Design review of a minibinder against a Mucilaginibacter DUF2750 domain-containing protein

Target sequence: MKPTEIVIQTYEQLKAEITGKLSHQGYLPVHDQHDDPLFFSRYMIWSNNEEALRLTWDGKEQWFALEVTQDLPLKALSAWSQIMVVPYDVKNKQQAYSDDVIHKIMGSLE

Starting binder, 74 residues: MRSITDRLLARLEGSPPEEIARIEAALDRIADTPDPAERQRLLRALFEEHPGGALLFRANLVRQRIRRRAREAQ

The site centred on the target's strands, where Leu53, Trp63, Val68, Ile83 and Val85 offered hydrophobic surface alongside polar Ser81 and Gln82. Binder helix 1 covered part of this surface and reached target Gln25 on a helix and Tyr27, Glu51 and Gln70 in loops, while helices 3 and 4 rested against the strands. All structures and binding effects here were computed, and none was tested experimentally. Swaps always refer to binder residues, and each candidate was built on and compared with the incumbent, the best design up to then.

1. The swaps p.Leu61Lys + p.Gln64Pro altered helix 4, where Leu61 grazed target Ser81 and Gln64 had no lasting contact. With both in place, the binder was predicted to roughly match the incumbent, which stayed. Lys61 only brushed target Gln70 and Pro64 engaged nothing, suggesting that this stretch was peripheral enough to tolerate even a helix-breaking proline.

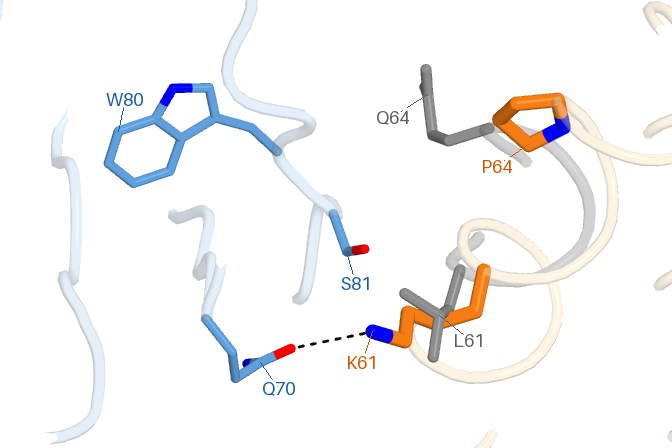
The swaps p.Leu61Lys + p.Gln64Pro near target Gln70, Trp80 and Ser81, with old side chains gray, new ones orange and target residues blue. Throughout, dashed lines are the polar contacts of just the one model drawn; the discussion ignores those that don't recur across predictions.

2. In p.Ile4Ala + p.Phe47Leu + p.Phe57Leu, three hydrophobic side chains shrank. Ile4 had nestled against target Tyr27, Leu53 and Leu109, Phe47 against target Val85, and Phe57 against target Val68, Ser81 and Ile83. After these swaps, the binder was expected to bind more loosely and was set aside. No reliable pose emerged. Lost hydrophobic burial was a plausible cause, but no single swap could be blamed.

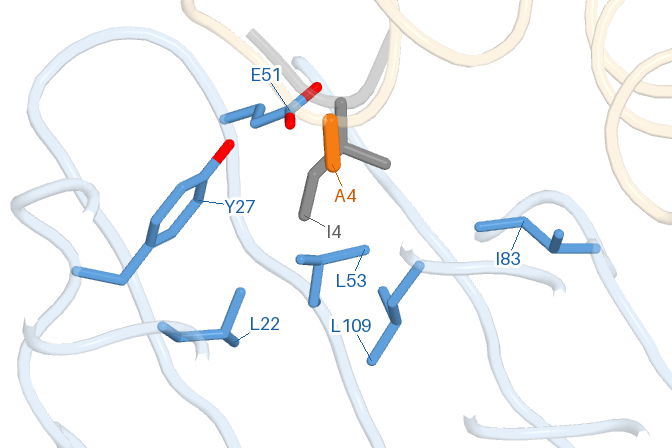
The swap p.Ile4Ala among target Leu22, Tyr27, Leu53 and Leu109.

3. Before p.Phe47Leu + p.Gly53Ala + p.Leu55Ile, Phe47 in helix 3 lay on target Val85, while in helix 4 Gly53 skimmed target Ile83 and Leu55 had no regular partner. Predicted binding under these swaps was greatly improved, and the candidate became the incumbent. The binder repositioned, bringing Leu47 onto target Gln82 and Ile83 and Ile55 onto target Val68, with Ala53 unengaged. Binder Gln40 gained a hydrogen bond to target Gln82 as binder Asn60 lost its own, and binder Arg44 and Glu48 reached target Val85 and Lys104, respectively. Together the swaps may have let helix 3 sit more snugly along the strands.

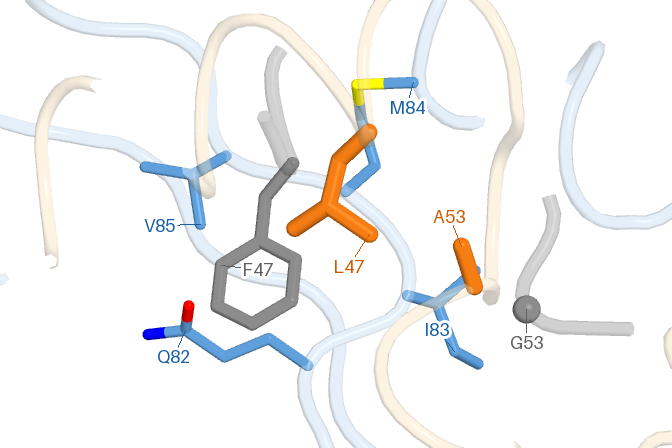
The swaps p.Phe47Leu + p.Gly53Ala beside target Gln82, Ile83, Met84 and Val85, with the old binder superposed on the new pose.

4. The pair p.Ser15Gln + p.Ala45Glu changed a loop residue and a helix 3 residue, neither in sustained contact with the target. In our computational screen, it was predicted to strengthen binding and was carried forward. The new side chains also stayed clear of the target, so contacts did not explain the gain.

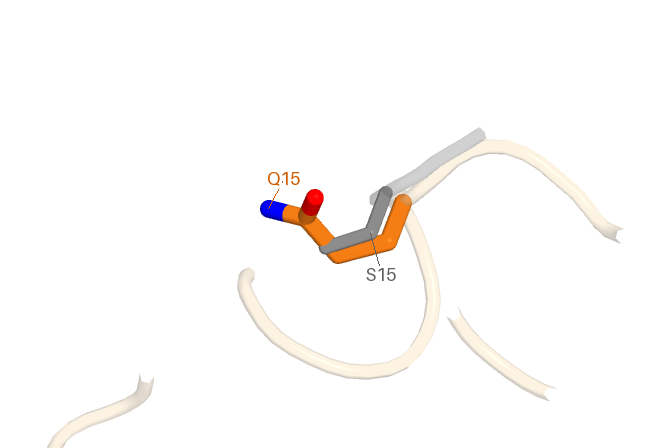
The swap p.Ser15Gln, with no target residue near enough to draw.

5. The swaps p.Glu13Ala + p.Ile20Lys fell in helices 1 and 2, at positions off the interface. Relative to the incumbent, modelled binding persisted about unchanged, and the pair was not adopted. Neither new residue engaged the target, which may be why the added positive charge mattered little.

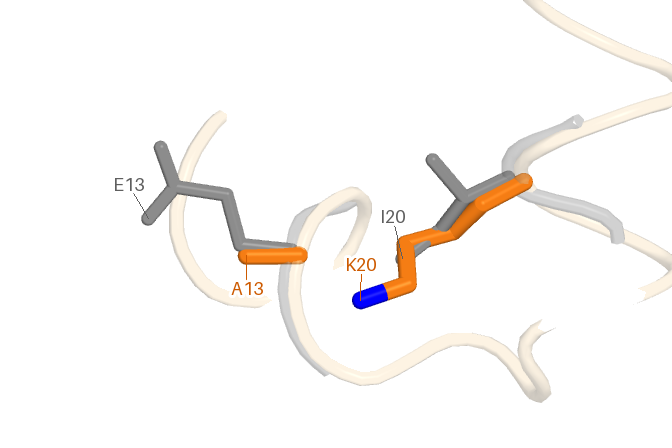
The swaps p.Glu13Ala + p.Ile20Lys, with no target residue within drawing range.

6. In p.Thr5Met + p.Ala54Val, the outgoing Thr5 had hydrogen-bonded to target Glu51 and Gln70, and Ala54 had rested on target Gln82. With these swaps in place, the binder was predicted to fall far short of the incumbent. It could not be placed with confidence. Methionine lacks threonine's hydroxyl and valine needs more room than alanine, so lost hydrogen bonds, crowding or both could have been responsible.

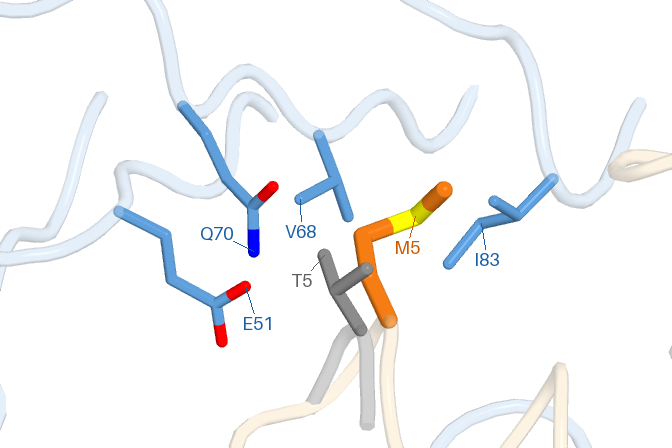
The swap p.Thr5Met near target Glu51, Val68, Gln70 and Ile83.

7. The pair p.Leu8Phe + p.Leu47Tyr put rings where Leu8 had met target Ile83 and Leu47 had covered target Gln82, Ile83 and Met84. After the swaps, the binder was expected to bind much more loosely, and the incumbent stood. In an altered pose, Phe8 still met target Ile83, but Tyr47 lay on target Trp63, Val85 and Pro87. Hydrogen bonds formed to target Glu61 and Ser108, while binder Gln40 lost its bond to target Gln82 and binder Glu48 its salt bridge with target Lys104. Like the original phenylalanine, Tyr47 reached target Val85, hinting that rings here favored a different seating.

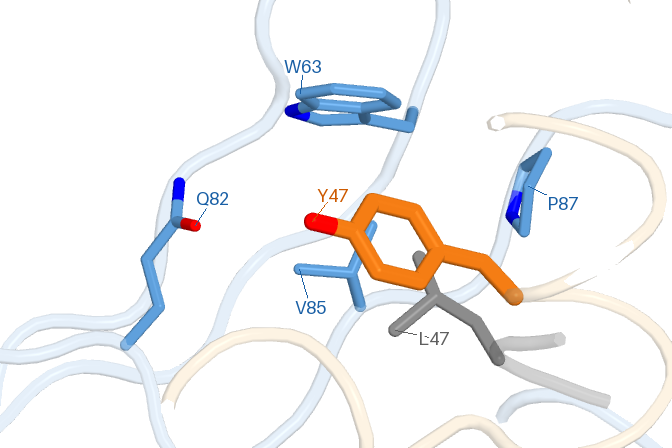
The swap p.Leu47Tyr with target Trp63, Gln82, Val85 and Pro87, the old binder overlaid on the new pose.

8. The swaps p.Arg2Ala + p.Leu8Ala trimmed Arg2, which had no stable target contact, and Leu8, which leaned on target Ile83. Computed binding under this pair was impaired, and it was dropped. Ala8 still touched target Ile83, but the binder moved. Its Arg7 and Arg11 found hydrogen bonds to the target's C-terminal backbone, while Ile4 lost its backbone bond to target Tyr27 and Gln40 left target Trp63 and Gln82. Leucine may have been the spacer that best suited the incumbent's pose.

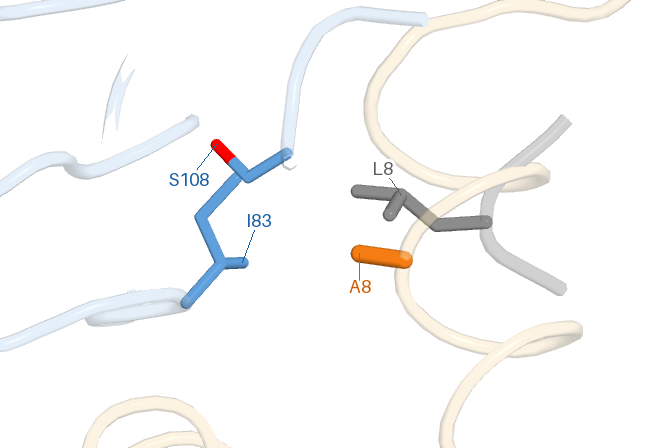
The swap p.Leu8Ala beside target Ile83 and Ser108.

9. The pair p.Leu8Trp + p.Gly52Leu enlarged two neighbors of target Ile83: Leu8 pressed against it, and loop residue Gly52 shared a backbone-to-backbone hydrogen bond with it. The swaps were predicted to weaken binding severely and were not kept. The models gave no dependable pose. Tryptophan may have been too bulky, or the loop may have needed glycine's small size and backbone freedom.

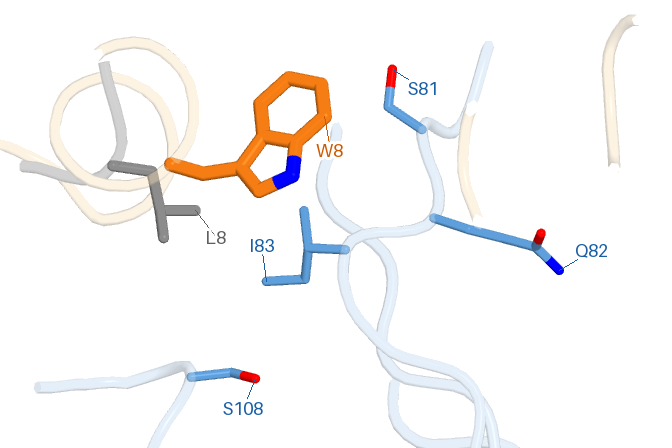
The swap p.Leu8Trp near target Ser81, Gln82, Ile83 and Ser108.

10. In p.Thr5Ser + p.Gly52Val, Thr5 had bonded to target Glu51 and Gln70, and Gly52 to the backbone of target Ile83. Relative to the incumbent, which stayed, predicted binding deteriorated sharply. Ser5 kept its bonds to target Glu51 and still lay against Gln70, but Val52 lost hold of the target. The pose moved, parting binder Ile4 from target Leu109 and breaking the bond from binder Arg7 to target Gln25, though new contacts formed nearby. Losing glycine seemed the likelier cause, but it was not tested alone.

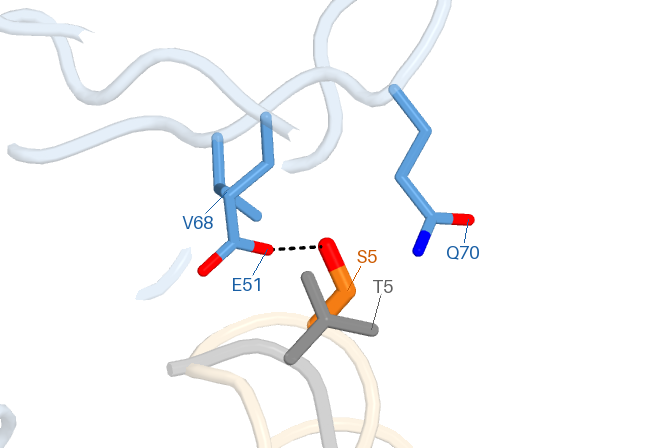
The swap p.Thr5Ser with target Glu51, Val68 and Gln70.

11. The swaps p.Arg7Lys + p.Ala54Leu replaced a hydrogen-bond partner of target Gln25 and the small residue lying on target Gln82. With both in place, the binder was predicted to underperform the incumbent by a wide margin. Its placement was uncertain. Lysine might not reproduce arginine's reach, and leucine, like valine earlier, might have crowded position 54.

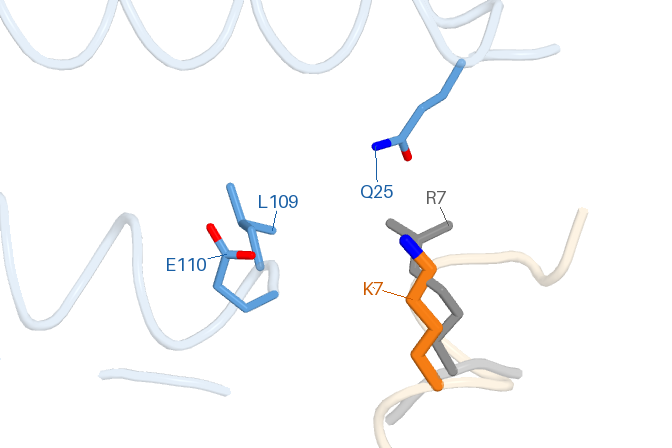
The swap p.Arg7Lys near target Gln25, Leu109 and Glu110.

12. The pair p.Thr5Phe + p.Gln40Tyr made two polar residues aromatic. Thr5 had bonded to target Glu51 and Gln70, while Gln40 had lain on target Trp63 and bonded to Gln82. After the swaps, the binder was expected to bind far more loosely and was discarded. No trustworthy pose was found, but the rings plausibly added bulk while disrupting those hydrogen bonds.

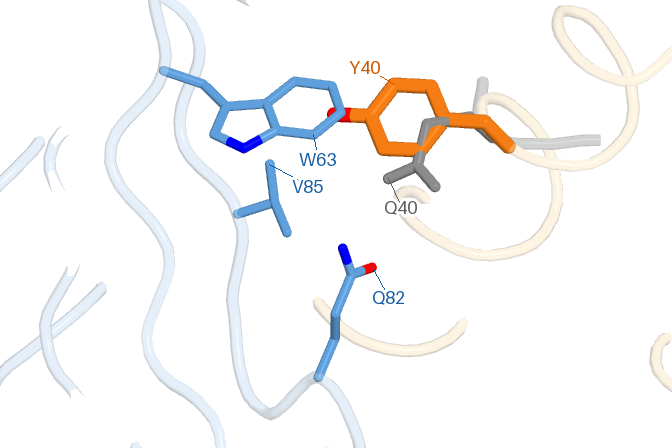
The swap p.Gln40Tyr by target Trp63, Gln82 and Val85, with the variant superposed on the earlier pose.

13. In p.Arg7Leu + p.Gln40Ile, aliphatic residues replaced the hydrogen-bond partners of target Gln25 and Gln82, respectively. Modelled binding under this pair was heavily impaired, leaving the incumbent in place. The pose was unresolved. Neither new side chain can hydrogen-bond, which suggested that hydrophobic surface was a poor substitute at one or both positions.

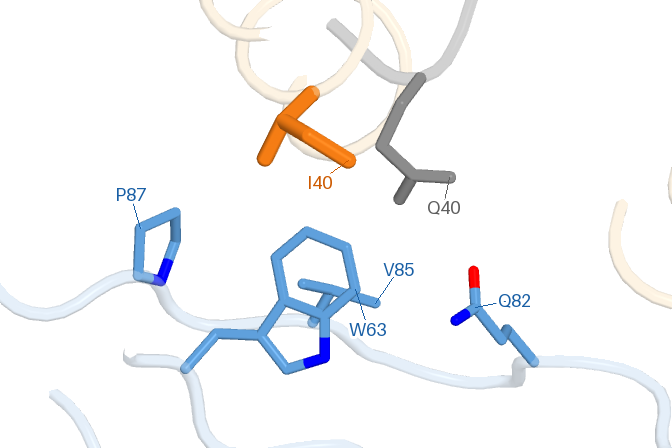
The swap p.Gln40Ile near target Trp63, Gln82, Val85 and Pro87.

14. The swaps p.Met1Gly + p.Glu48Ile removed a side chain resting on target Gln25 and a carboxylate paired with target Lys104. They were predicted to leave binding about unchanged and were not retained. Gly1 made no lasting contact, while Ile48 lay against target Lys104. Binder Arg11 gained a bond to the backbone of target Gly107, and packing on target Gln70 and Gln82 thinned. Nonpolar contact with the lysine may have offset the lost salt bridge.

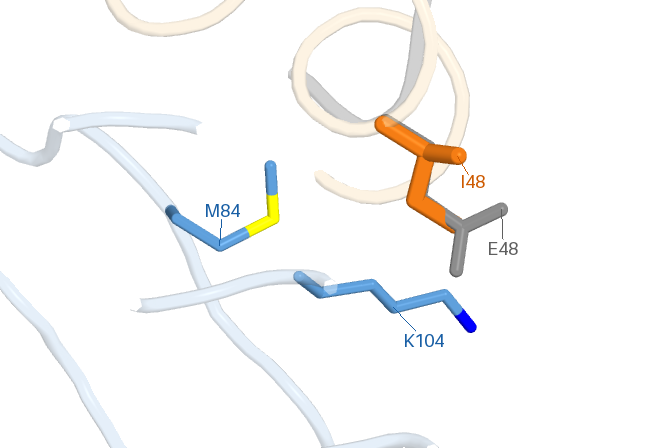
The swap p.Glu48Ile beside target Met84 and Lys104.

15. The pair p.Ile20Lys + p.Glu24His changed helix 2 residues that had no consistent target contact. Relative to the incumbent, predicted binding improved, and this candidate replaced it. Neither new residue engaged the target, leaving the gain unexplained by contacts. Lys20 had also appeared in the neutral candidate 5, which pointed toward His24 or the combination without isolating either.

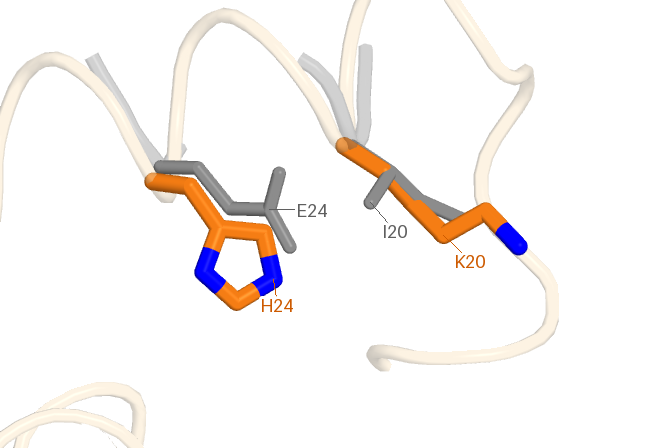
The swaps p.Ile20Lys + p.Glu24His, with no target residue close enough to show.

16. Before p.Ile4Lys + p.Ala54Tyr + p.Arg58Pro, Ile4 sat among target Leu22, Tyr27, Leu53 and Leu109, Ala54 grazed target Ser81 and Gln82, and Arg58 lay on target Ala79. With the swaps in place, the binder was predicted to trail the incumbent badly. No convincing pose emerged. A charge in a hydrophobic pocket, bulk at position 54 and a proline within helix 4 were all possible causes.

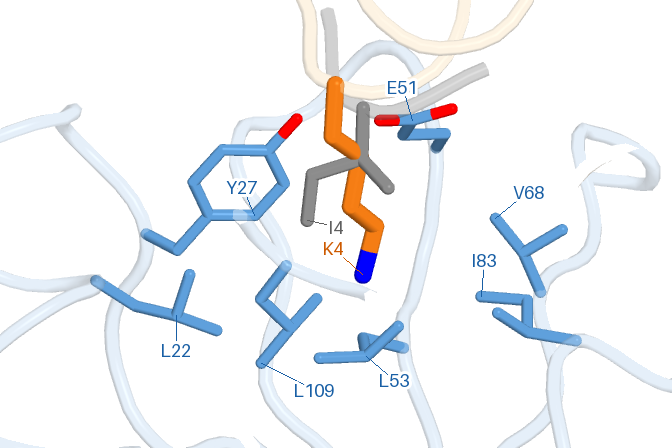
The swap p.Ile4Lys among target Leu22, Tyr27, Leu53 and Leu109, with the variant overlaid on the earlier pose.

The best design was candidate 15, predicted to bind far better than the start. It carried p.Ser15Gln + p.Ile20Lys + p.Glu24His + p.Ala45Glu + p.Phe47Leu + p.Gly53Ala + p.Leu55Ile, and its interface was modelled with confidence.

Final binder: MRSITDRLLARLEGQPPEEKARIHAALDRIADTPDPAERQRLLRELLEEHPGAAILFRANLVRQRIRRRAREAQ

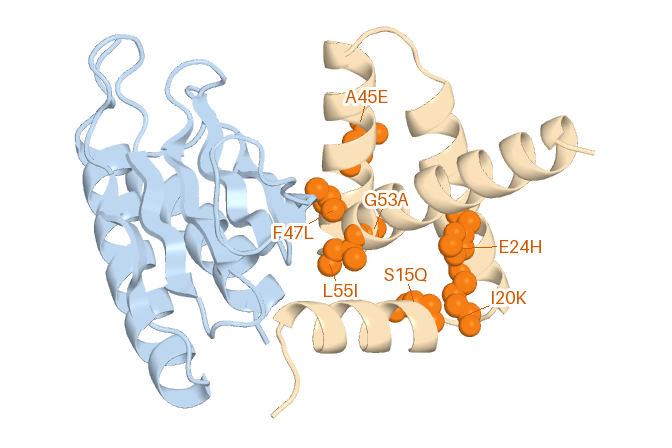
The whole final complex, with the target pale blue, the binder pale orange and side chains that differ from the start as orange spheres.

The predictions favored a binder with medium-sized aliphatic side chains at the core: Ile4 in the pocket by target Tyr27 and Leu109, Leu8 and Leu47 on target Ile83, and Ile55 on target Val68. Around these they favored hydrogen bonds from Thr5 to target Glu51, Arg7 to target Gln25, Gln40 to target Gln82, and the Gly52 backbone to target Ile83. Binder positions 1, 48, 61 and 64 tolerated the swaps tried, and some gains arose away from the interface. Because swaps always came in groups, these preferences remained inferences. On that evidence, the things to avoid were shrinking or charging Ile4, resizing Leu8, placing a ring at position 47, adding bulk at 52 or 54, and trading the polar side chains at 5, 7 and 40 for hydrophobic or aromatic ones.